# Tuning a minibinder against a Levilactobacillus protein tyrosine phosphatase

Target phosphatase: MHQSMGTLLSTILLATSLGGLVAPPVAAQAVRRPTPIAQSATVGREIRLKSAPNVRDLGGYVNQRGQRIKPHRLIRSASLSNLSPADGRKLAKVYHLKTDVDLRTLSEQTTAPDAKIAGVRHVSDPVFLKWGKASGNLSDRVKGNGVKNMETFYRNAVLSRQGRHAYRTLFLILLKTPRKDAVLWHCSAGKDRAGMGTMLILSALDVSRRTINRDYLLSNRYLAAKNAVTLSQDRRNGDTATQLANAKAQAGVRMAFLNAAYRAIDHHYGSVQRYLHRGLGLTSAQLTRLQKAYLTPAKH

Starting 80-residue minibinder: MDIFGKLLIVYHSGSPVLIEVAYLIGKRLRAIGPKNLTEEDLEEIKKEVEKEVKKEEDKKRLERFYKNNMEEILELAKKA

Predicted complex (target, then binder):
Amino acid sequence: MHQSMGTLLSTILLATSLGGLVAPPVAAQAVRRPTPIAQSATVGREIRLKSAPNVRDLGGYVNQRGQRIKPHRLIRSASLSNLSPADGRKLAKVYHLKTDVDLRTLSEQTTAPDAKIAGVRHVSDPVFLKWGKASGNLSDRVKGNGVKNMETFYRNAVLSRQGRHAYRTLFLILLKTPRKDAVLWHCSAGKDRAGMGTMLILSALDVSRRTINRDYLLSNRYLAAKNAVTLSQDRRNGDTATQLANAKAQAGVRMAFLNAAYRAIDHHYGSVQRYLHRGLGLTSAQLTRLQKAYLTPAKH
Amino acid sequence: MDIFGKLLIVYHSGSPVLIEVAYLIGKRLRAIGPKNLTEEDLEEIKKEVEKEVKKEEDKKRLERFYKNNMEEILELAKKA
Repeated sequence: MHQSMGTLLSTILLATSLGGLVAPPVAAQAVRRPTPIAQSATVGREIRLKSAPNVRDLGGYVNQRGQRIKPHRLIRSASLSNLSPADGRKLAKVYHLKTDVDLRTLSEQTTAPDAKIAGVRHVSDPVFLKWGKASGNLSDRVKGNGVKNMETFYRNAVLSRQGRHAYRTLFLILLKTPRKDAVLWHCSAGKDRAGMGTMLILSALDVSRRTINRDYLLSNRYLAAKNAVTLSQDRRNGDTATQLANAKAQAGVRMAFLNAAYRAIDHHYGSVQRYLHRGLGLTSAQLTRLQKAYLTPAKH
Repeated sequence: MDIFGKLLIVYHSGSPVLIEVAYLIGKRLRAIGPKNLTEEDLEEIKKEVEKEVKKEEDKKRLERFYKNNMEEILELAKKA
């Protein structure tokens, strides 16, 4: 809960200020006025749920043409398998959620099914059908190096036939969703498979790569508490030093991971835009319809 | 944390034997409902997984997991 408090960090910085006797208010002034992107990333985007972490409304992001993503339409999330009925009603009623797109493997879906949400359709859309070498051997942490394993996972998520099918299906769902309804897409932690889906969707809406990358990295903030619990339990369950090192490398997100997807896309397709066309088979007409459905006109 | 949150943590442990245990527990919960999970169910799953375990390291990890986690799993399932 506390970690979800609108998050900037904001505070991050340097600080600075002071009144009649004054000094300008350091806290307010110092944190330097966030860019519009930082403001969008921190205030309205988190959906604070007690029973699911890393849930975010992409509404309010501004694209490179000054258009704004409509609120309550595009939601990224961690798993909904622990979701309480109250949080499910909040997603359905406040955010108008109608479709839950589950990007997890079939084994993950069996192990911990999403909670049922009245009026919300669950769609199984696995980026990987099962774990294995193609998915970076994430099911066996003694194999390989944790950073390289994640890079393999990201590369193959966007290049494989199954991954492309899953992300295409997500876009087709977005294209057929009525304008008053929302779509949520998720994986387990909401950081990797959902993060790549978010990168593709924001690219299709002409959001800058800088903004996309900042949104991707916000998972580190929203998952910090969950990641600490997970690592503690890995240690209790007898992880070796190699397993713990790989667990730590995999617990958050890093640009090295997302860059593996960008490099794979650039190498095989030339650009993310060409990947949307040639990798996912989306037509120019479909992408135009997507933009009209999910972007407001430019302000003024 | 509820039972499915616990199972996801175990599933993402990066241990093939623990992933199989978490999968079979989740499958059992789907079939019988969480509140009906018993110690006998967990022991049946342990025995099933043991049939496929070949490495001593995996046998030791399975034993440690059950020793450290069986009570918590039963408690979380009852609360589901």

The binder's N-terminus and helix 1 lie against target Ser81, Asn82, Trp131 and the stretch from Ser107 to Pro113. The following loop and helix 2 meet target Ser139 to Arg141, while helix 4 faces target Arg236 to Gln243. Every structure and binding outcome here is computed, not measured.

Each step mutates the parent, meaning the best binder so far.

## Helices 1, 2 and 4 and the loop after helix 1

Step 1. Binder Arg61, in helix 4, forms a salt bridge with target Asp239 and hydrogen bonds to Gln243 and the backbones of Asn237 and Gly238. What does Arg61Phe do?

Result: Predicted binding is about the same, and the parent stays. Phe61 rests against target Gly238, whose backbone gains a hydrogen bond from binder Arg64. These contacts may offset the lost polar ones.

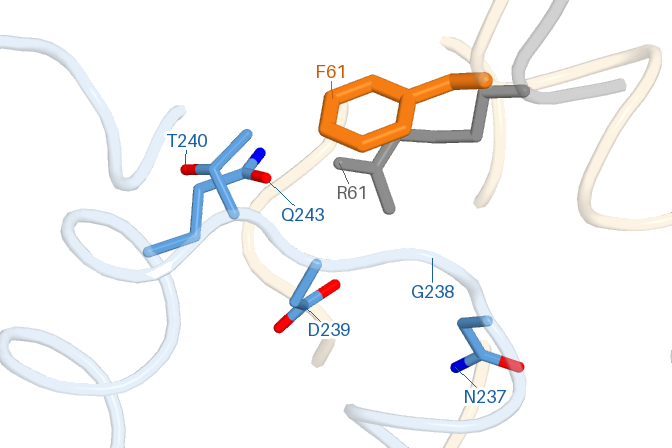
Arg61Phe, with the old side chain gray, the new one orange, and target Asn237 to Thr240 and Gln243 blue. In every panel, a dashed line is a polar contact in that particular model; the text goes by what most predictions agree on, which may be fewer bonds.

Step 2. Binder Lys6, in helix 1, hydrogen bonds to target Gln233 near the similarly charged Arg236. In the loop, binder Ser13 bonds through its backbone to target Arg141. How do Lys6Ala and Ser13Thr fare?

Result: The variant is expected to be a much weaker binder and is dropped. It has no reliably predicted placement, and neither mutation can be blamed alone.

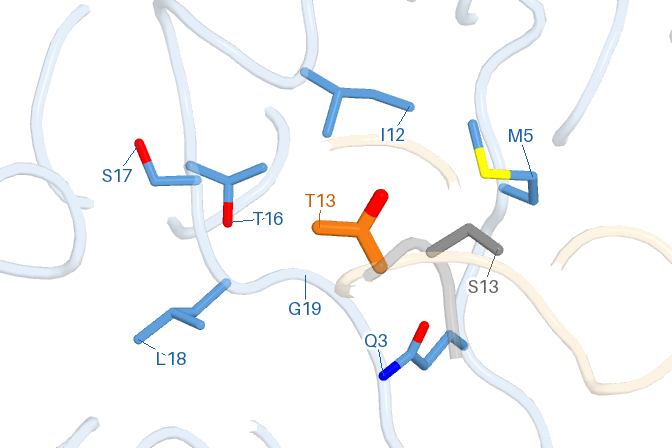
Ser13Thr, with the old binder laid onto the new pose and target residues including Gln3, Met5 and Ile12.

Step 3. Binder Tyr23, in helix 2, lies against target Ser107 and Thr110, and binder Asn69, in helix 4, hydrogen bonds to target Asn237. What follows from Tyr23Ser with Asn69Thr?

Result: A weaker binder is expected, so the parent remains. The pose is uncertain, but both replacements have less reach and may fall short of the old partners.

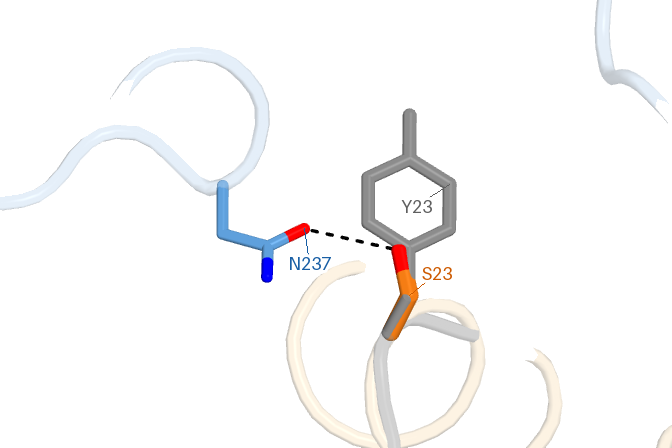
Tyr23Ser and target Asn237, with the old binder laid onto the new pose.

Step 4. Binder Tyr11, in helix 1, hydrogen bonds to target Ser107 and Trp131, nestling among them, Glu108 and Thr111. What is the effect of Tyr11Ser?

Result: This mutation alone is expected to make a far weaker binder, and it is not kept. No dependable pose emerges. Serine retains a hydroxyl, but probably needs the ring to carry it to the target and fill the space between.

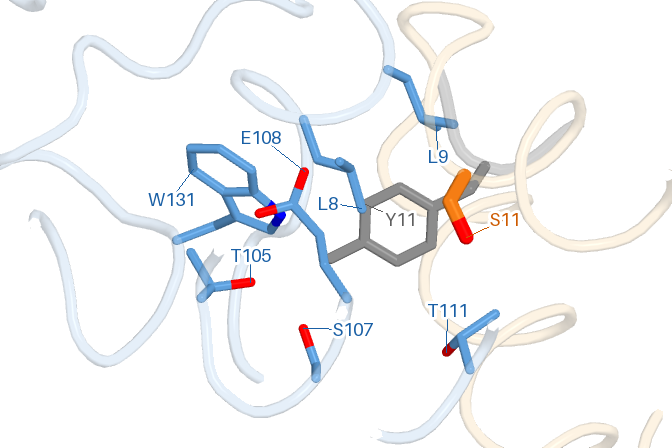
Tyr11Ser, with target residues including Ser107, Glu108, Thr111 and Trp131.

Step 5. In binder helix 4, Glu57 has no consistent target contact, while Asn69 bonds to target Asn237. What happens with Glu57Tyr and Asn69His?

Result: The parent stays, as the variant is expected to bind much more weakly. Its placement is unresolved. Both variants replacing Asn69 lose ground, suggesting that its amide is useful, though neither isolates it.

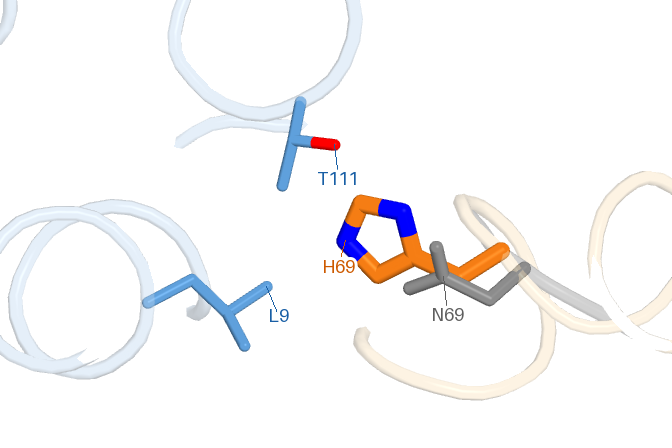
Asn69His, with target Leu9 and Thr111 and the old binder laid onto the new pose.

Step 6. Binder Ser13 makes its backbone bond to target Arg141, and binder Gly26, in helix 2, grazes target Thr110 and Thr111. How does Ser13Thr with Gly26Ile compare?

Result: It is expected to be a far weaker binder and is set aside. Without a trustworthy pose, explanations are tentative. Branched threonine, also present in step 2, may strain the loop, or isoleucine may crowd a close approach that glycine allows.

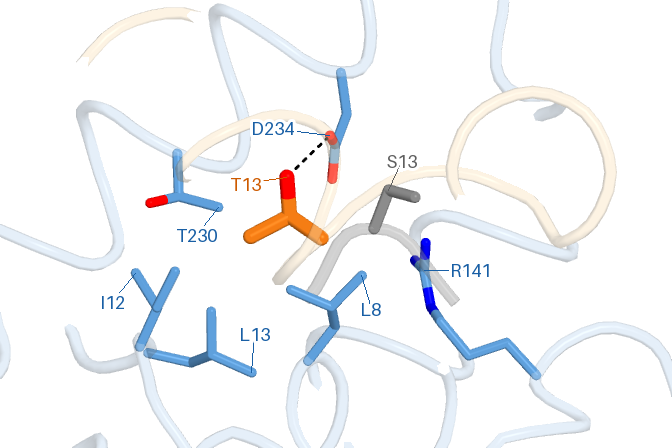
Ser13Thr, with target residues including Arg141, Thr230 and Asp234.

## The N-terminus and the first two helices

Step 7. Binder Phe4, in helix 1, sits against target Ser81, Ala112 and Pro113, and binder Ile19, in helix 2, against target Ser139. What do Phe4Tyr and Ile19Glu bring?

Result: The variant is expected to be a stronger binder and becomes the parent. Tyr4 keeps the same partners, while Glu19 only brushes target Trp131 and Ser139. Added polarity may suit these surroundings, but the contacts do not explain the gain or show which mutation supplies it.

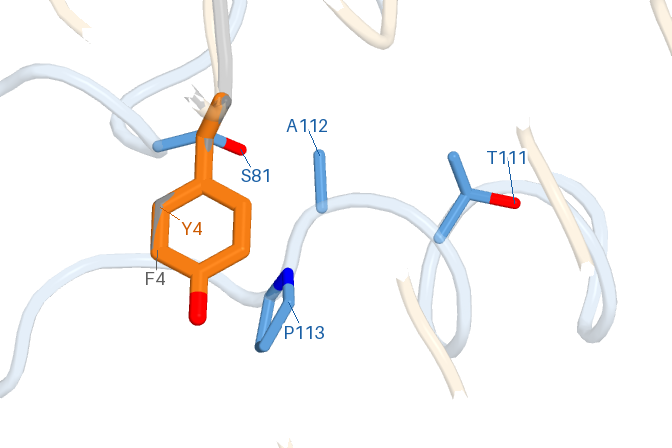
Phe4Tyr, with target Ser81, Thr111, Ala112 and Pro113.

Step 8. Binder Asp2, in the N-terminal loop, touches target Asn82 and bonds to it through its own backbone. Binder Leu7, in helix 1, skims target Thr111. What comes of Asp2Ser with Leu7Gln?

Result: Much weaker binding is predicted, with no settled pose, and the parent is retained. Glutamine might disturb the binder's own packing, but its effect cannot be separated from serine's.

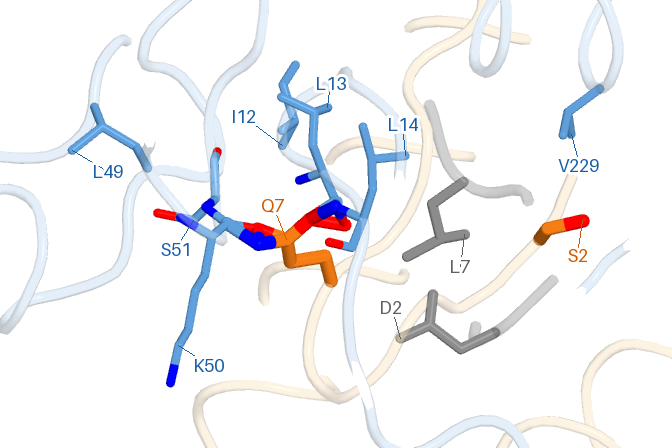
Leu7Gln and Asp2Ser, with the old binder laid onto the new pose and target residues including Ile12, Leu49 and Val229.

Step 9. Binder Lys6 touches and hydrogen bonds to target Gln233, close to Arg236. Binder Leu18, in helix 2, leans on target Asn237. How do Lys6Phe and Leu18Met perform?

Result: Expected binding is essentially unchanged, so the parent stays. Phe6 lies against target Gln233, and Met18 has no steady partner. Relief of charge repulsion may balance the lost contacts.

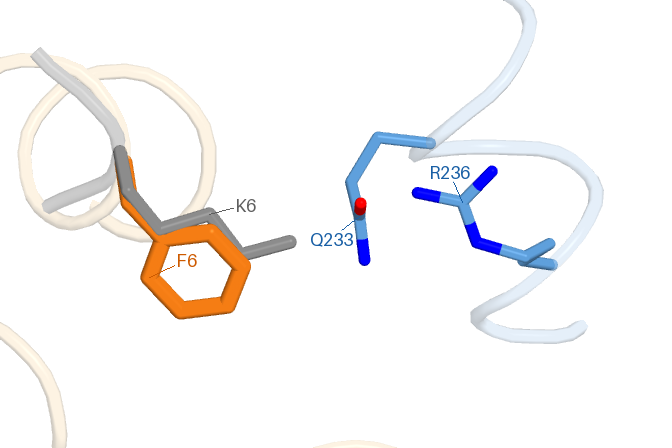
Lys6Phe, with target Gln233 and Arg236.

Step 10. Binder Asp2 still meets target Asn82 through packing and a backbone hydrogen bond. What does Asp2Thr change?

Result: A stronger binder is expected, and it becomes the parent. Thr2 keeps those contacts and adds hydrogen bonds to target Asn82 and the backbone of Ser81. Unlike a charged aspartate, its hydroxyl can donate a hydrogen bond. This may outweigh the bonds lost from binder Lys6 to target Gln233 and from binder His12 to target Arg141; Lys6 also no longer sits near target Arg236. Serine offers a hydroxyl too, so step 8 may reflect Leu7Gln or a need for threonine's methyl group.

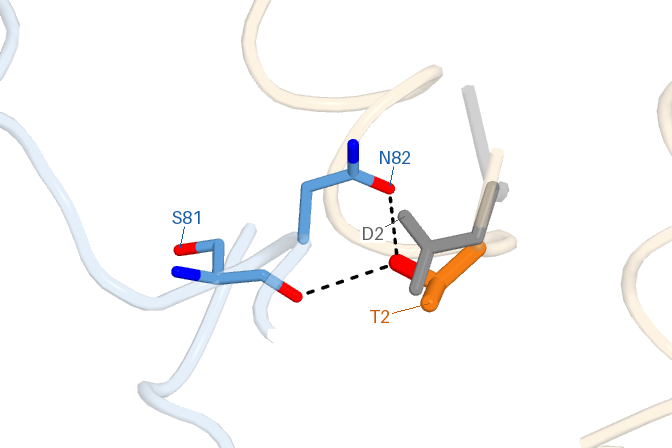
Asp2Thr, with target Ser81 and Asn82.

## Helix 1 and its neighbors

Step 11. Binder Tyr11 bonds to target Ser107 and Trp131 and contacts Glu108 and Thr111. Binder Gly14, in the loop, now has no steady partner. What do Tyr11Leu and Gly14Ser do?

Result: The pair is expected to give a much weaker binder and is discarded. Leu11 still touches target Glu108 and Thr111 but cannot make tyrosine's hydrogen bonds. Ser14 contacts target Arg141 and bonds to Asp239. Some contacts appear elsewhere, while binder Asn68 and Asn69 lose bonds to target Arg236 and Asn237. Together with step 4, this suggests that position 11 needs both ring and hydroxyl, although Gly14Ser may contribute.

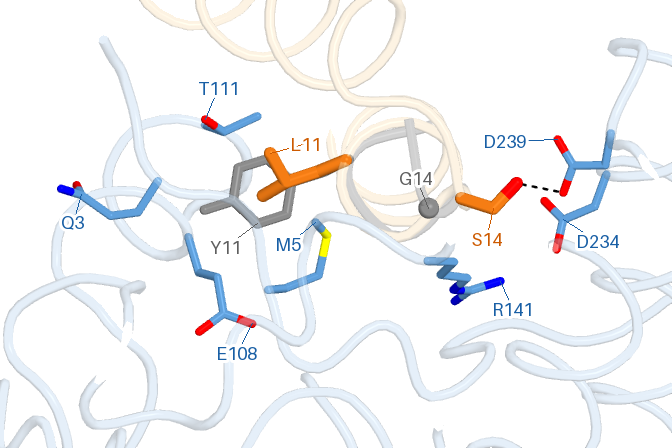
Tyr11Leu and Gly14Ser, with target residues including Glu108, Thr111, Arg141 and Asp239.

Step 12. Binder Gly5, in helix 1, lightly touches target Ser81 and Asn82, while binder Ser15, in the loop, has no regular contact. What about Gly5Glu with Ser15Asp?

Result: Predicted binding is far weaker, leaving the parent in place. Glu5 contacts target Asn82 and makes a backbone bond to it, and Asp15 grazes target Ser139 and Gln243. Binder Lys6 and His12 regain their bonds, but Thr2 loses bonds to target Ser81 and Asn82, as does binder Arg61 to target Gln243. Glutamate may be displacing the N-terminus, though it is not tested alone.

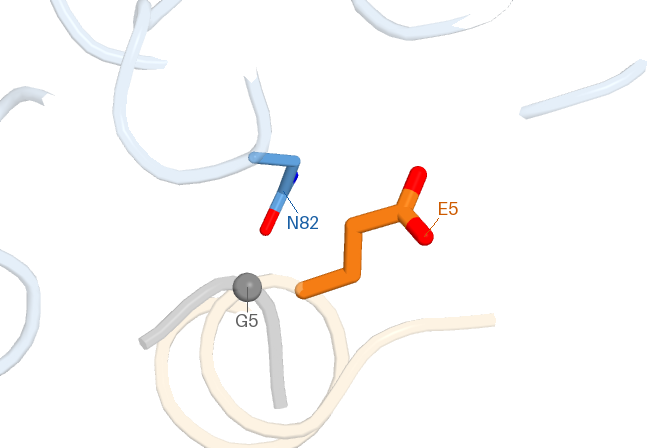
Gly5Glu, with target Asn82.

Step 13. Binder Lys6 now scarcely reaches target Gln233, and binder Lys27, in helix 2, just brushes target Thr110. What is the outcome of Lys6Arg with Lys27Asn?

Result: This variant is expected to be a much weaker binder and is not carried forward. Its pose is unreliable, and such marginal original contacts do not explain the drop.

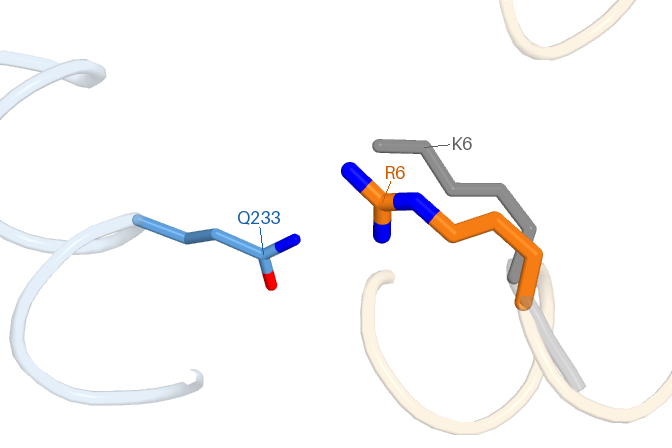
Lys6Arg, with target Gln233.

Step 14. Binder Leu8, in helix 1, rests on target Ala112, and binder Leu18 on target Asn237. How do Leu8Asp and Leu18Phe fare?

Result: They are expected to make a stronger binder and are kept. Phe18 stays against target Asn237, while Asp8 lightly touches target Ser79, Ser81, Arg104, Ala112, Ser188 and Lys226. The nearby arginine and lysine may favor a negative charge, and the ring may cover the asparagine better, but neither mutation can take sole credit.

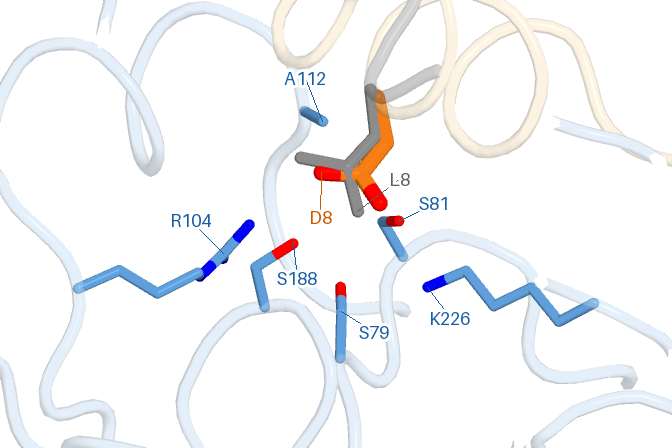
Leu8Asp, with target Ser79, Ser81, Arg104, Ala112, Ser188 and Lys226.

## The whole interface

The best design carries Asp2Thr, Phe4Tyr, Leu8Asp, Leu18Phe and Ile19Glu. Its interface is confidently modelled, and it is expected to be a far stronger binder than the start.

Final sequence: MTIYGKLDIVYHSGSPVFEEVAYLIGKRLRAIGPKNLTEEDLEEIKKEVEKEVKKEEDKKRLERFYKNNMEEILELAKKA

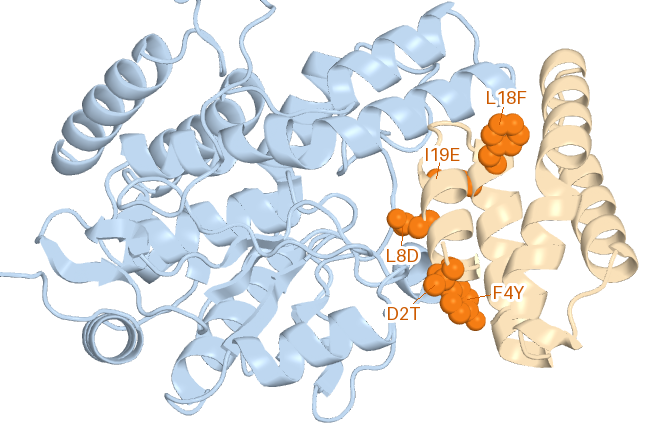
The final complex, with the target pale blue, the binder pale orange and the side chains that differ from the start as orange spheres.

The predictions favor a binder with tyrosine at 11, reaching target Ser107 and Trp131, and threonine at 2, bonding to target Ser81 and Asn82. Aromatic rings at binder positions 4, 18 and 23 supply packing, as does Pro16. Binder His12 bonds to target Glu108 and Ser188, though no substitution tests it. Acidic residues at binder positions 8 and 19 accompany gains, and position 61 tolerates losing its salt bridge.

The predictions disfavor shrinking binder Tyr11. On the less certain evidence of paired mutations, they also favor keeping binder Gly5, Gly14 and Gly26 small, avoiding a branched side chain at Ser13, and leaving Leu7, Tyr23 and Asn69 in place.